The target is the cobalamin biosynthesis protein CbiX from Enterobacteriaceae, possibly a single domain of it.

Target sequence: MKLITLLNKHFDTDLKEYEDENGVNHPAIWVYEKGEDCEPVVVLKATEQPEIWKVGNVYSAITHNALLSETELKALVKAGKVMK

Starting nanobody binder, numbered sequentially along the chain: QVQLQESGGGLVEAGGSLRLSCLGSGLISSILAMGWFRQAPGKEREFVASINLIFGRTNYADSVKGRFTISRDNAKNTVYLQMSSLKPEDTAVYYCAGLLRSGSLVWGQGTQVTVSS

Predicted complex (target, then binder):
């Protein structure tokens, strides 16, 4: 329903930036496992559309406890708030 | 429904200090994070600092760590950027940004900071 509220139910989020493959910088939401601040699980970059974010990087393929589960990401994509 | 207003920009000599303010108005309870971005002429806009308004966690670009401090005053719905040890390369238009719980980003109009040598 509310993107950041939904993310914060399971993760911590920070407003930062993301440089894409073309060298363009975007405002970004860095998503961490609760209590973590060094290794994000996913980075969401801003788009031209309000409230719509695009997956920039998926970092945490390493631990199942740290992952934004594929199910949770699919739910956010289905809600129209995150583009792949 | 959310408006952001920057203030505090100006001309300052290298090595000096300046404090920027960002006042939120409207549905301010919907703001979950605030930050500062800057854009120098001919350059891309870059991140400067942010604060998570839920937990108070702060983040800084490497270029400003140790010189800039972001803080908040919840009673006044204001976020500050205290800038110290200013360098000519800090010259830019500084924009306040607010991340709403919906995922929207809202921006202020910007305030010019000019650092002379």
């Amino acid at each position: 329903m509310k993107l950041i509220t939904l993310l914060n139910k399971h993760f911590d989020t920070d407003l930062k930036e993301y440089e894409d493959e073309n060298g363009v910088n975007h405002p970004a939401i860095w998503v961490y496992e609760k209590g973590e601040d060094c290794e994000p699980v996913v980075v969401l970059k801003a788009t031209e559309q309000p409230e719509i974010w695009k997956v920039g990087n998926v970092y945490s393929a390493i631990t199942h406890n740290a992952l934004l589960s594929e199910t949770e990401l699919k739910a956010l994509v289905k809600a129209g708030k995150v583009m792949k | 429904q959310v408006q952001l207003q920057e203030s505090g920009g100006g001309l300052v000599e290298a090595g000096g200090s300046l404090r920027l303010s960002c006042l939120g108005s409207g549905l301010i309870s919907s703001i979950l994070a605030m930050g500062w971005f800057r854009q120098a002429p001919g350059k891309e806009r870059e991140f400067v600092a942010s604060i998570n308004l839920i937990f108070g966690r702060t983040n800084y670009a490497d270029s400003v760590k140790g010189r800039f401090t972001i803080s908040r005053d919840n009673a006044k719905n204001t976020v500050y950027l205290q800038m110290s040890s200013l360098k000519p390369e800090d010259t830019a238009v500084y924009y306040c940004a607010g991340l709403l719980r919906s995922g929207s980003l809202v921006w202020g109009q910007g305030t010019q900071v000019t650092v002379s040598s």

All structures and effects described here are computed predictions, not measurements.

Round 1 pairs L32->F in the binder's CDR1 with R101->H in CDR3. L32 rests against target I4, while R101 lies against target K2 and forms backbone-to-backbone hydrogen bonds with L3 and I4. Predicted binding is preserved, and the starting design remains the current lead. F32 additionally reaches target T13, and H101 keeps the old contacts, plausibly because main-chain bonds need no particular side chain.

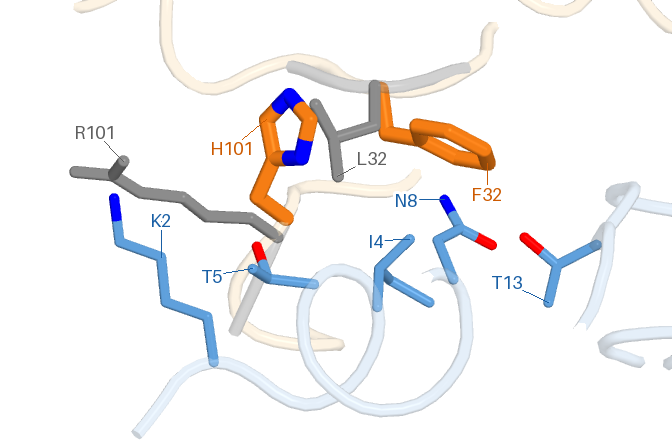
L32->F and R101->H near target K2, I4 and T13, with old side chains in gray, new ones in orange and target residues in blue. These views use one predicted model apiece and draw its polar contacts as dashes; some don't hold up in repeat predictions, and the text doesn't count them.

Round 2 makes G103->H and S104->R in CDR3. The G103 backbone hydrogen-bonds to target W53, and S104 to target E51. For predicted binding, the pair is very harmful, leaving no reliable docked structure. Two large side chains may overcrowd this turn, although either could be responsible.

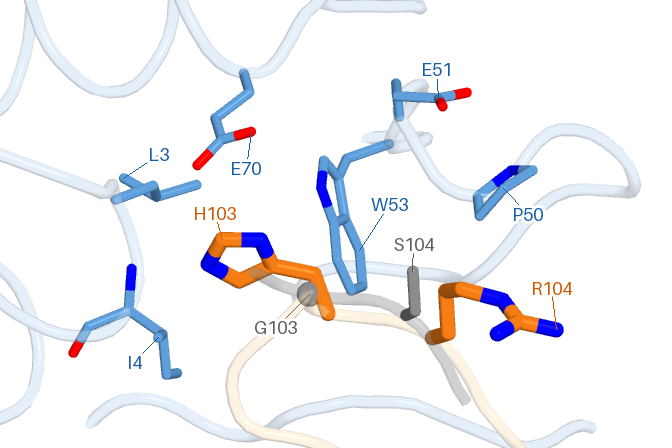
G103->H and S104->R near target P50, E51 and W53.

Round 3 combines G35->L and L105->S. Binder G35 only grazes target L15, whereas L105 nestles against target L15, P27 and W53. Here the substitutions sharply lower predicted binding, and the binder cannot be placed with confidence. Serine would leave a hydrophobic patch poorly covered, and leucine at 35 may not fit.

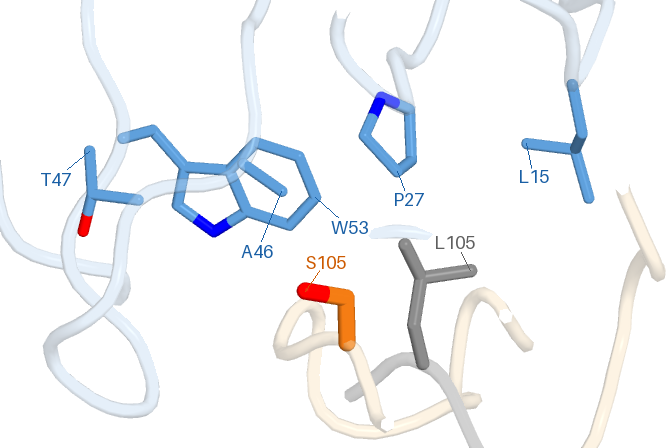
L105->S near target L15, P27 and W53.

Round 4 tests S104->N alone, replacing the serine that hydrogen-bonds to target E51. Versus the current lead, this variant is probably the weaker binder. N104 loses that bond and merely brushes target P50, though binder E44 gains contact with target V24. The larger amide may be a poor fit beside E51.

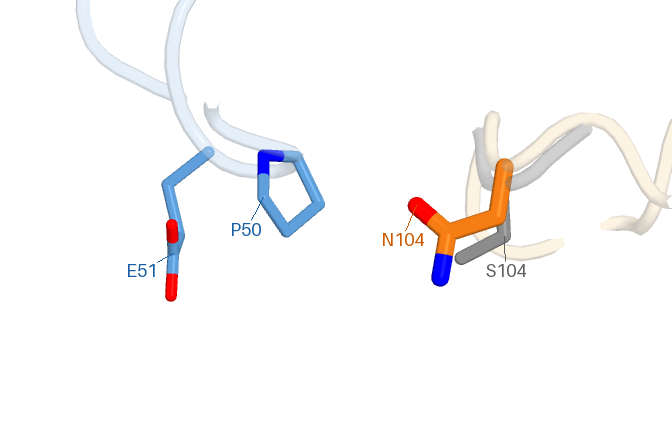
S104->N near target P50 and E51.

Round 5 introduces R57->Y in CDR2 and S102->A in CDR3. R57 forms a salt bridge with target D14, and S102 touches and hydrogen-bonds to target E51. Modelled target engagement is greatly reduced, with no dependable pose. Losing a positive charge beside an acidic surface is a plausible cause, but the two substitutions cannot be separated.

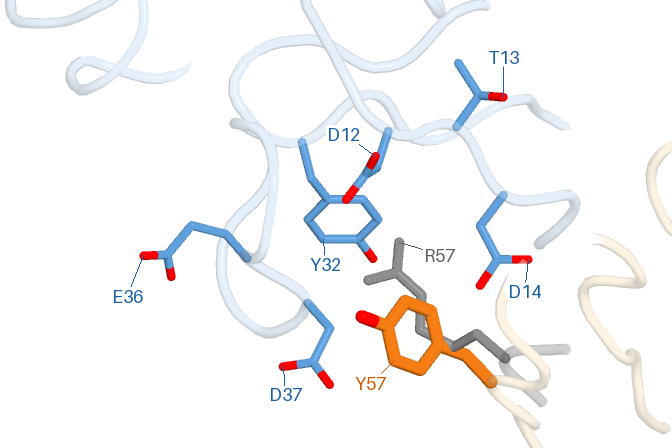
R57->Y near target D12, D14, E36 and D37.

Round 6 tries S104->A, removing the hydroxyl that bonds to target E51. Predicted binding is enhanced, and this variant becomes the current lead. A104 packs against E51, and binder R57 gains a second salt bridge, to target D12. Taken with the asparagine and arginine variants, this suggests that small size matters more at 104 than hydrogen bonding.

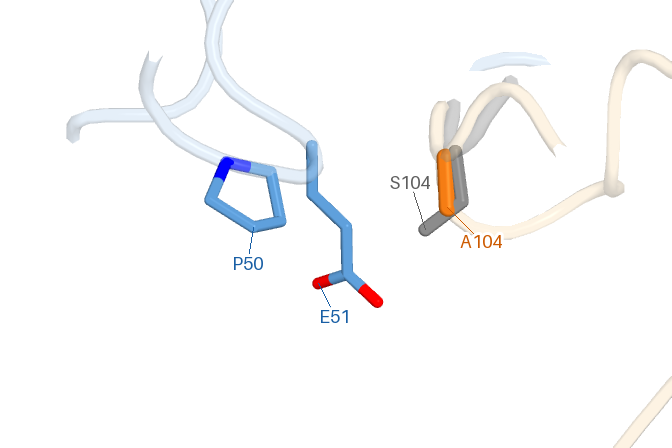
S104->A near target P50 and E51.

Round 7 makes L32->M and M34->V in CDR1, where L32 contacts target I4 and M34 skims target L15. For predicted binding, the pair is inconsequential, and the current lead stands. Both contacts persist, as might be expected when hydrophobic residues replace one another.

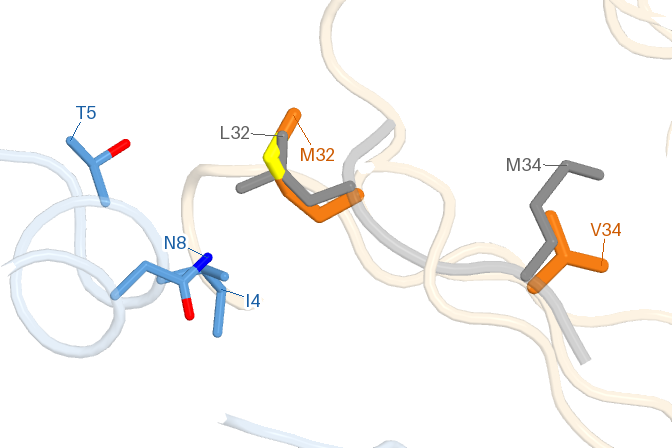
L32->M and M34->V near target I4, T5 and N8.

Round 8 brings together L99->V, S102->E and L105->V in CDR3. L99 sits against target I4, I29 and W53, S102 bonds to target E51, and L105 covers target L15, P27 and W53. Here predicted binding falls steeply, and no convincing complex emerges. The shorter valines may fall short of the hydrophobic surface, and glutamate may repel E51.

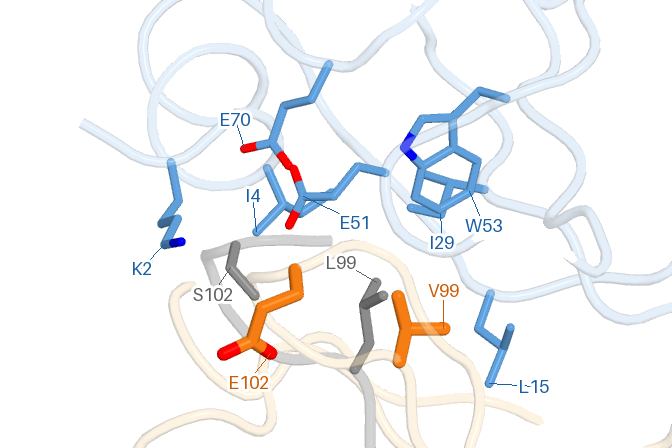
L99->V and S102->E near target I4, I29, E51 and W53.

Round 9 pairs S102->N with L105->Y, again altering the hydrogen bond to target E51 and the packing on target L15, P27 and W53. Versus the current lead, the variant is probably a far weaker binder, and its placement is uncertain. Smaller and larger replacements for L105 have both fared badly, suggesting a fit suited to leucine, though none is tested alone.

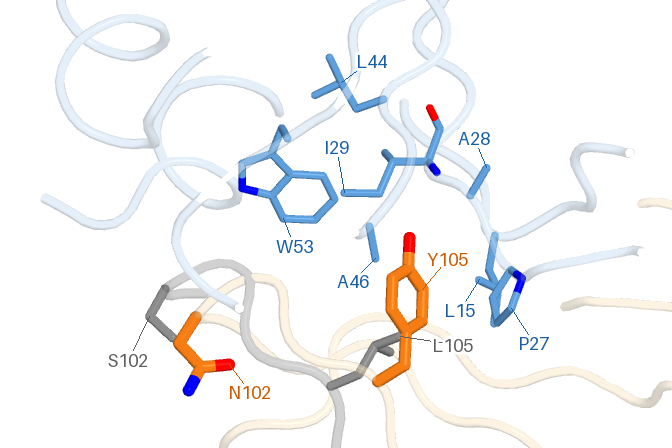
S102->N and L105->Y, with target L15, P27 and W53 among the residues drawn.

Round 10 combines R57->G and L99->Q. R57 now bridges target D12 and D14, while L99 contacts target I4, I29 and W53. Computed engagement drops far below that of the current lead, with no trustworthy pose. Glycine cannot make the salt bridges, and glutamine puts a polar amide on a nonpolar patch, so either could explain the loss.

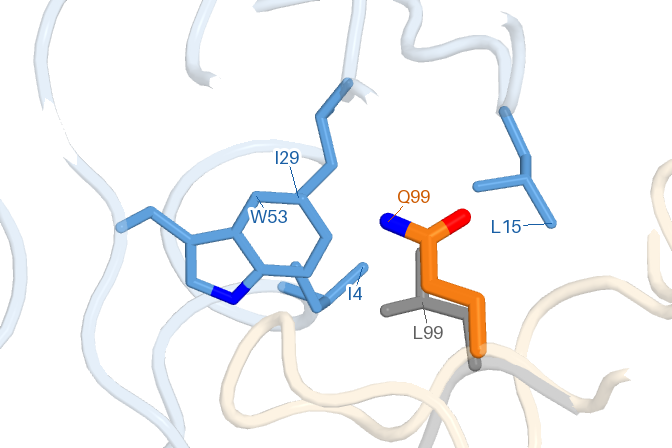
L99->Q, superimposed on the earlier design's pose, near target I4, L15, I29 and W53.

Round 11 tests S50->W in CDR2. The serine lies against target L15 and hydrogen-bonds to its backbone. Predicted binding is severely diminished, and the variant has no well-defined docking position. This single substitution suggests that a bulky ring cannot replace a small hydroxyl-bearing residue so close to the target's main chain.

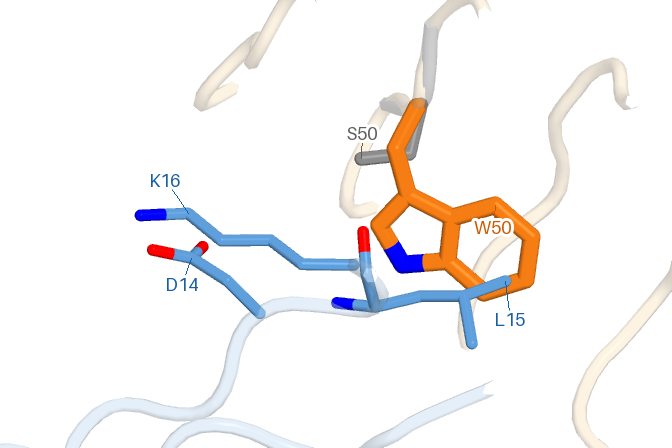
S50->W, superimposed on the earlier design's pose, near target D14, L15 and K16.

Round 12 makes L32->V, S50->G and L99->G. L32 touches target I4, S50 bonds to the target L15 backbone, and L99 packs against target I4, I29 and W53. For predicted binding, the combination is very harmful, yielding no credible complex. Shrinking all three probably sacrifices both packing and a hydrogen bond, in unknown proportions.

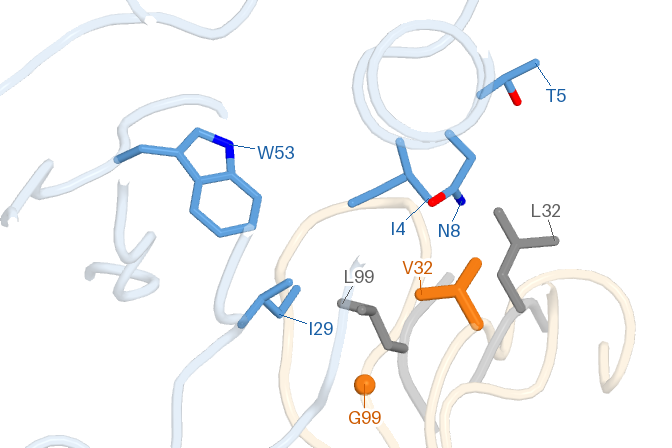
L32->V and L99->G near target I4, I29 and W53.

Round 13 introduces I28->T in CDR1 and F55->N in CDR2. I28 has no consistent target contact, and F55 just brushes target D12. Here the pair raises predicted binding, and both substitutions pass into the current lead. N55 hydrogen-bonds to D12, binder E44 gains a hydrogen bond to target N25, and T28 still makes no steady contact. An amide probably suits aspartate better than a phenyl ring does, although a contribution from T28 cannot be excluded.

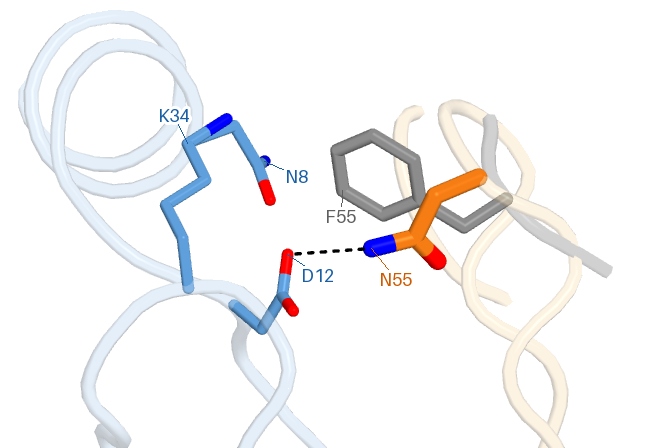
F55->N near target N8, D12 and K34.

Round 14 revisits L32->M and M34->V, adding S102->G. The old residues respectively contact target I4, graze L15 and hydrogen-bond to E51. This variant is probably the stronger binder, and it becomes the current lead with all three substitutions. M32 and V34 keep the same contacts, G102 only lightly touches target K2, L3 and E51, and E44 loses its newly gained bond to N25. The contacts do not explain the gain. The CDR1 pair was neutral in an earlier lead, which tentatively points to glycine letting CDR3 settle more comfortably.

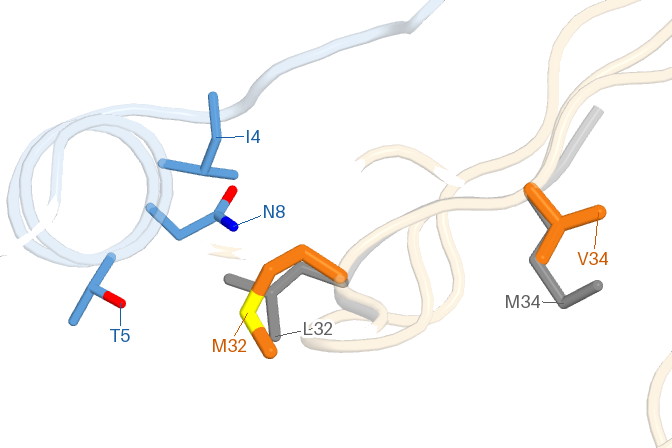
L32->M and M34->V near target I4, T5 and N8.

Round 15 pairs N59->F with G102->A. Binder N59 hydrogen-bonds to target D14 and packs against D14 and K16, while G102 skims target K2, L3 and E51. Modelled engagement is greatly reduced relative to the current lead. F59 retains only the K16 contact, and A102 remains in light contact. The binder also loses S50 packing on target L15, the N52 bond to target N8 and the E44 bond to the target N25 backbone. Phenylalanine may disrupt the polar network of CDR2, though alanine could also strain CDR3.

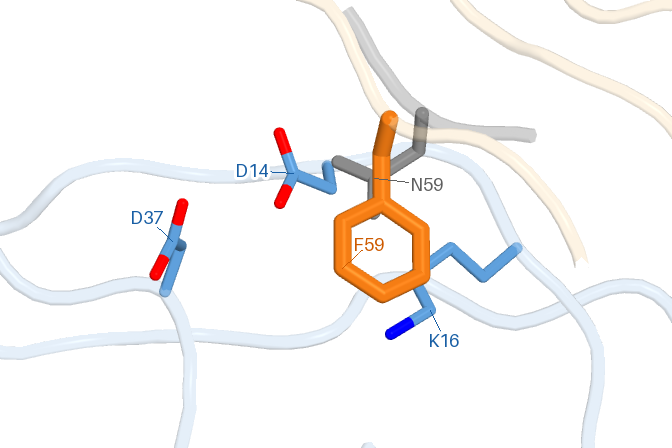
N59->F near target D14, K16 and D37.

Round 16 makes S50->Y, N52->S and G102->H. S50 bonds to the target L15 backbone, N52 bonds to target N8 and T13, and G102 grazes target K2, L3 and E51. Predicted binding is severely diminished, and no reliable pose is found. Tyrosine may crowd position 50 as tryptophan seems to, while the other substitutions could shorten a bonding side chain too much or burden the CDR3 turn.

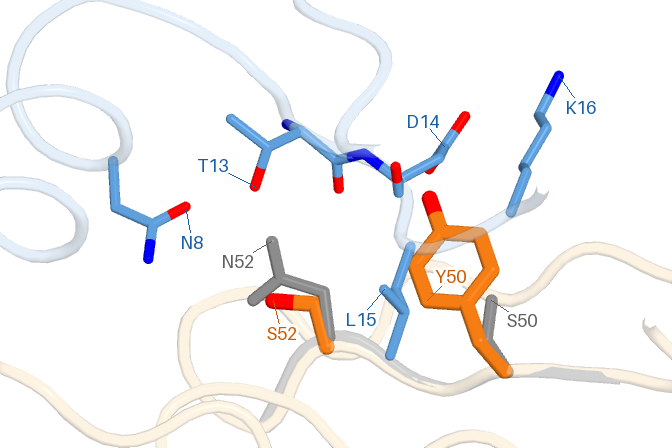
S50->Y and N52->S, superimposed on the earlier design's pose, near target N8, T13 and L15.

The best design overall comes from round 14 and carries I28->T, L32->M, M34->V, F55->N, S102->G and S104->A. Its interface is modelled with confidence, and its predicted binding is far better than that of the starting design.

Final sequence: QVQLQESGGGLVEAGGSLRLSCLGSGLTSSIMAVGWFRQAPGKEREFVASINLINGRTNYADSVKGRFTISRDNAKNTVYLQMSSLKPEDTAVYYCAGLLRGGALVWGQGTQVTVSS

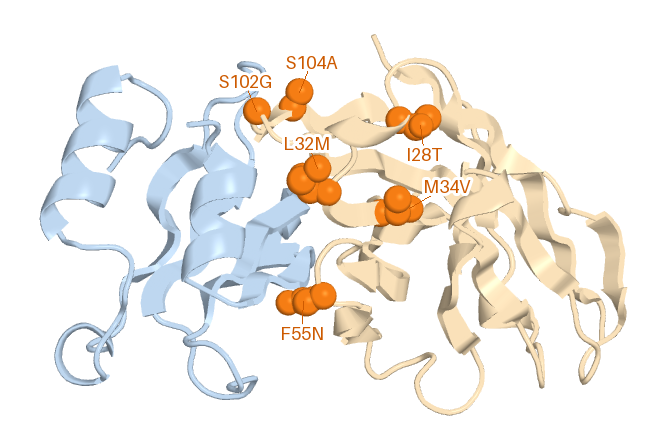
The final complex, with the target in pale blue, the binder in pale orange and side chains that differ from the start as orange spheres.

Against this target, the predictions favor a hydrophobic CDR3 contact beside a polar CDR2 network. Binder L99 and L105 cover target I4, L15, P27, I29 and W53, while the backbones of binder residues 101 and 103 bond to target L3, I4 and W53. Small residues are preferred in this turn, with glycine at 102 and 103 and alanine at 104. Position 32 accepts leucine, methionine or phenylalanine against target I4. Framework F37 and W107 on target P27, and F47 on target K16 and E17, add contacts that were never varied.

In CDR2, the predictions favor serine at 50 for the target L15 backbone, asparagines at 52, 55 and 59 for target N8, T13, D12 and D14, and arginine at 57 for the two aspartates. They disfavor bulk at 50 and asparagine at 104, each tested alone. On the less certain evidence of combined substitutions, they also disfavor replacing L99 or L105, removing the charge at 57, placing phenylalanine at 59 and crowding the CDR3 turn.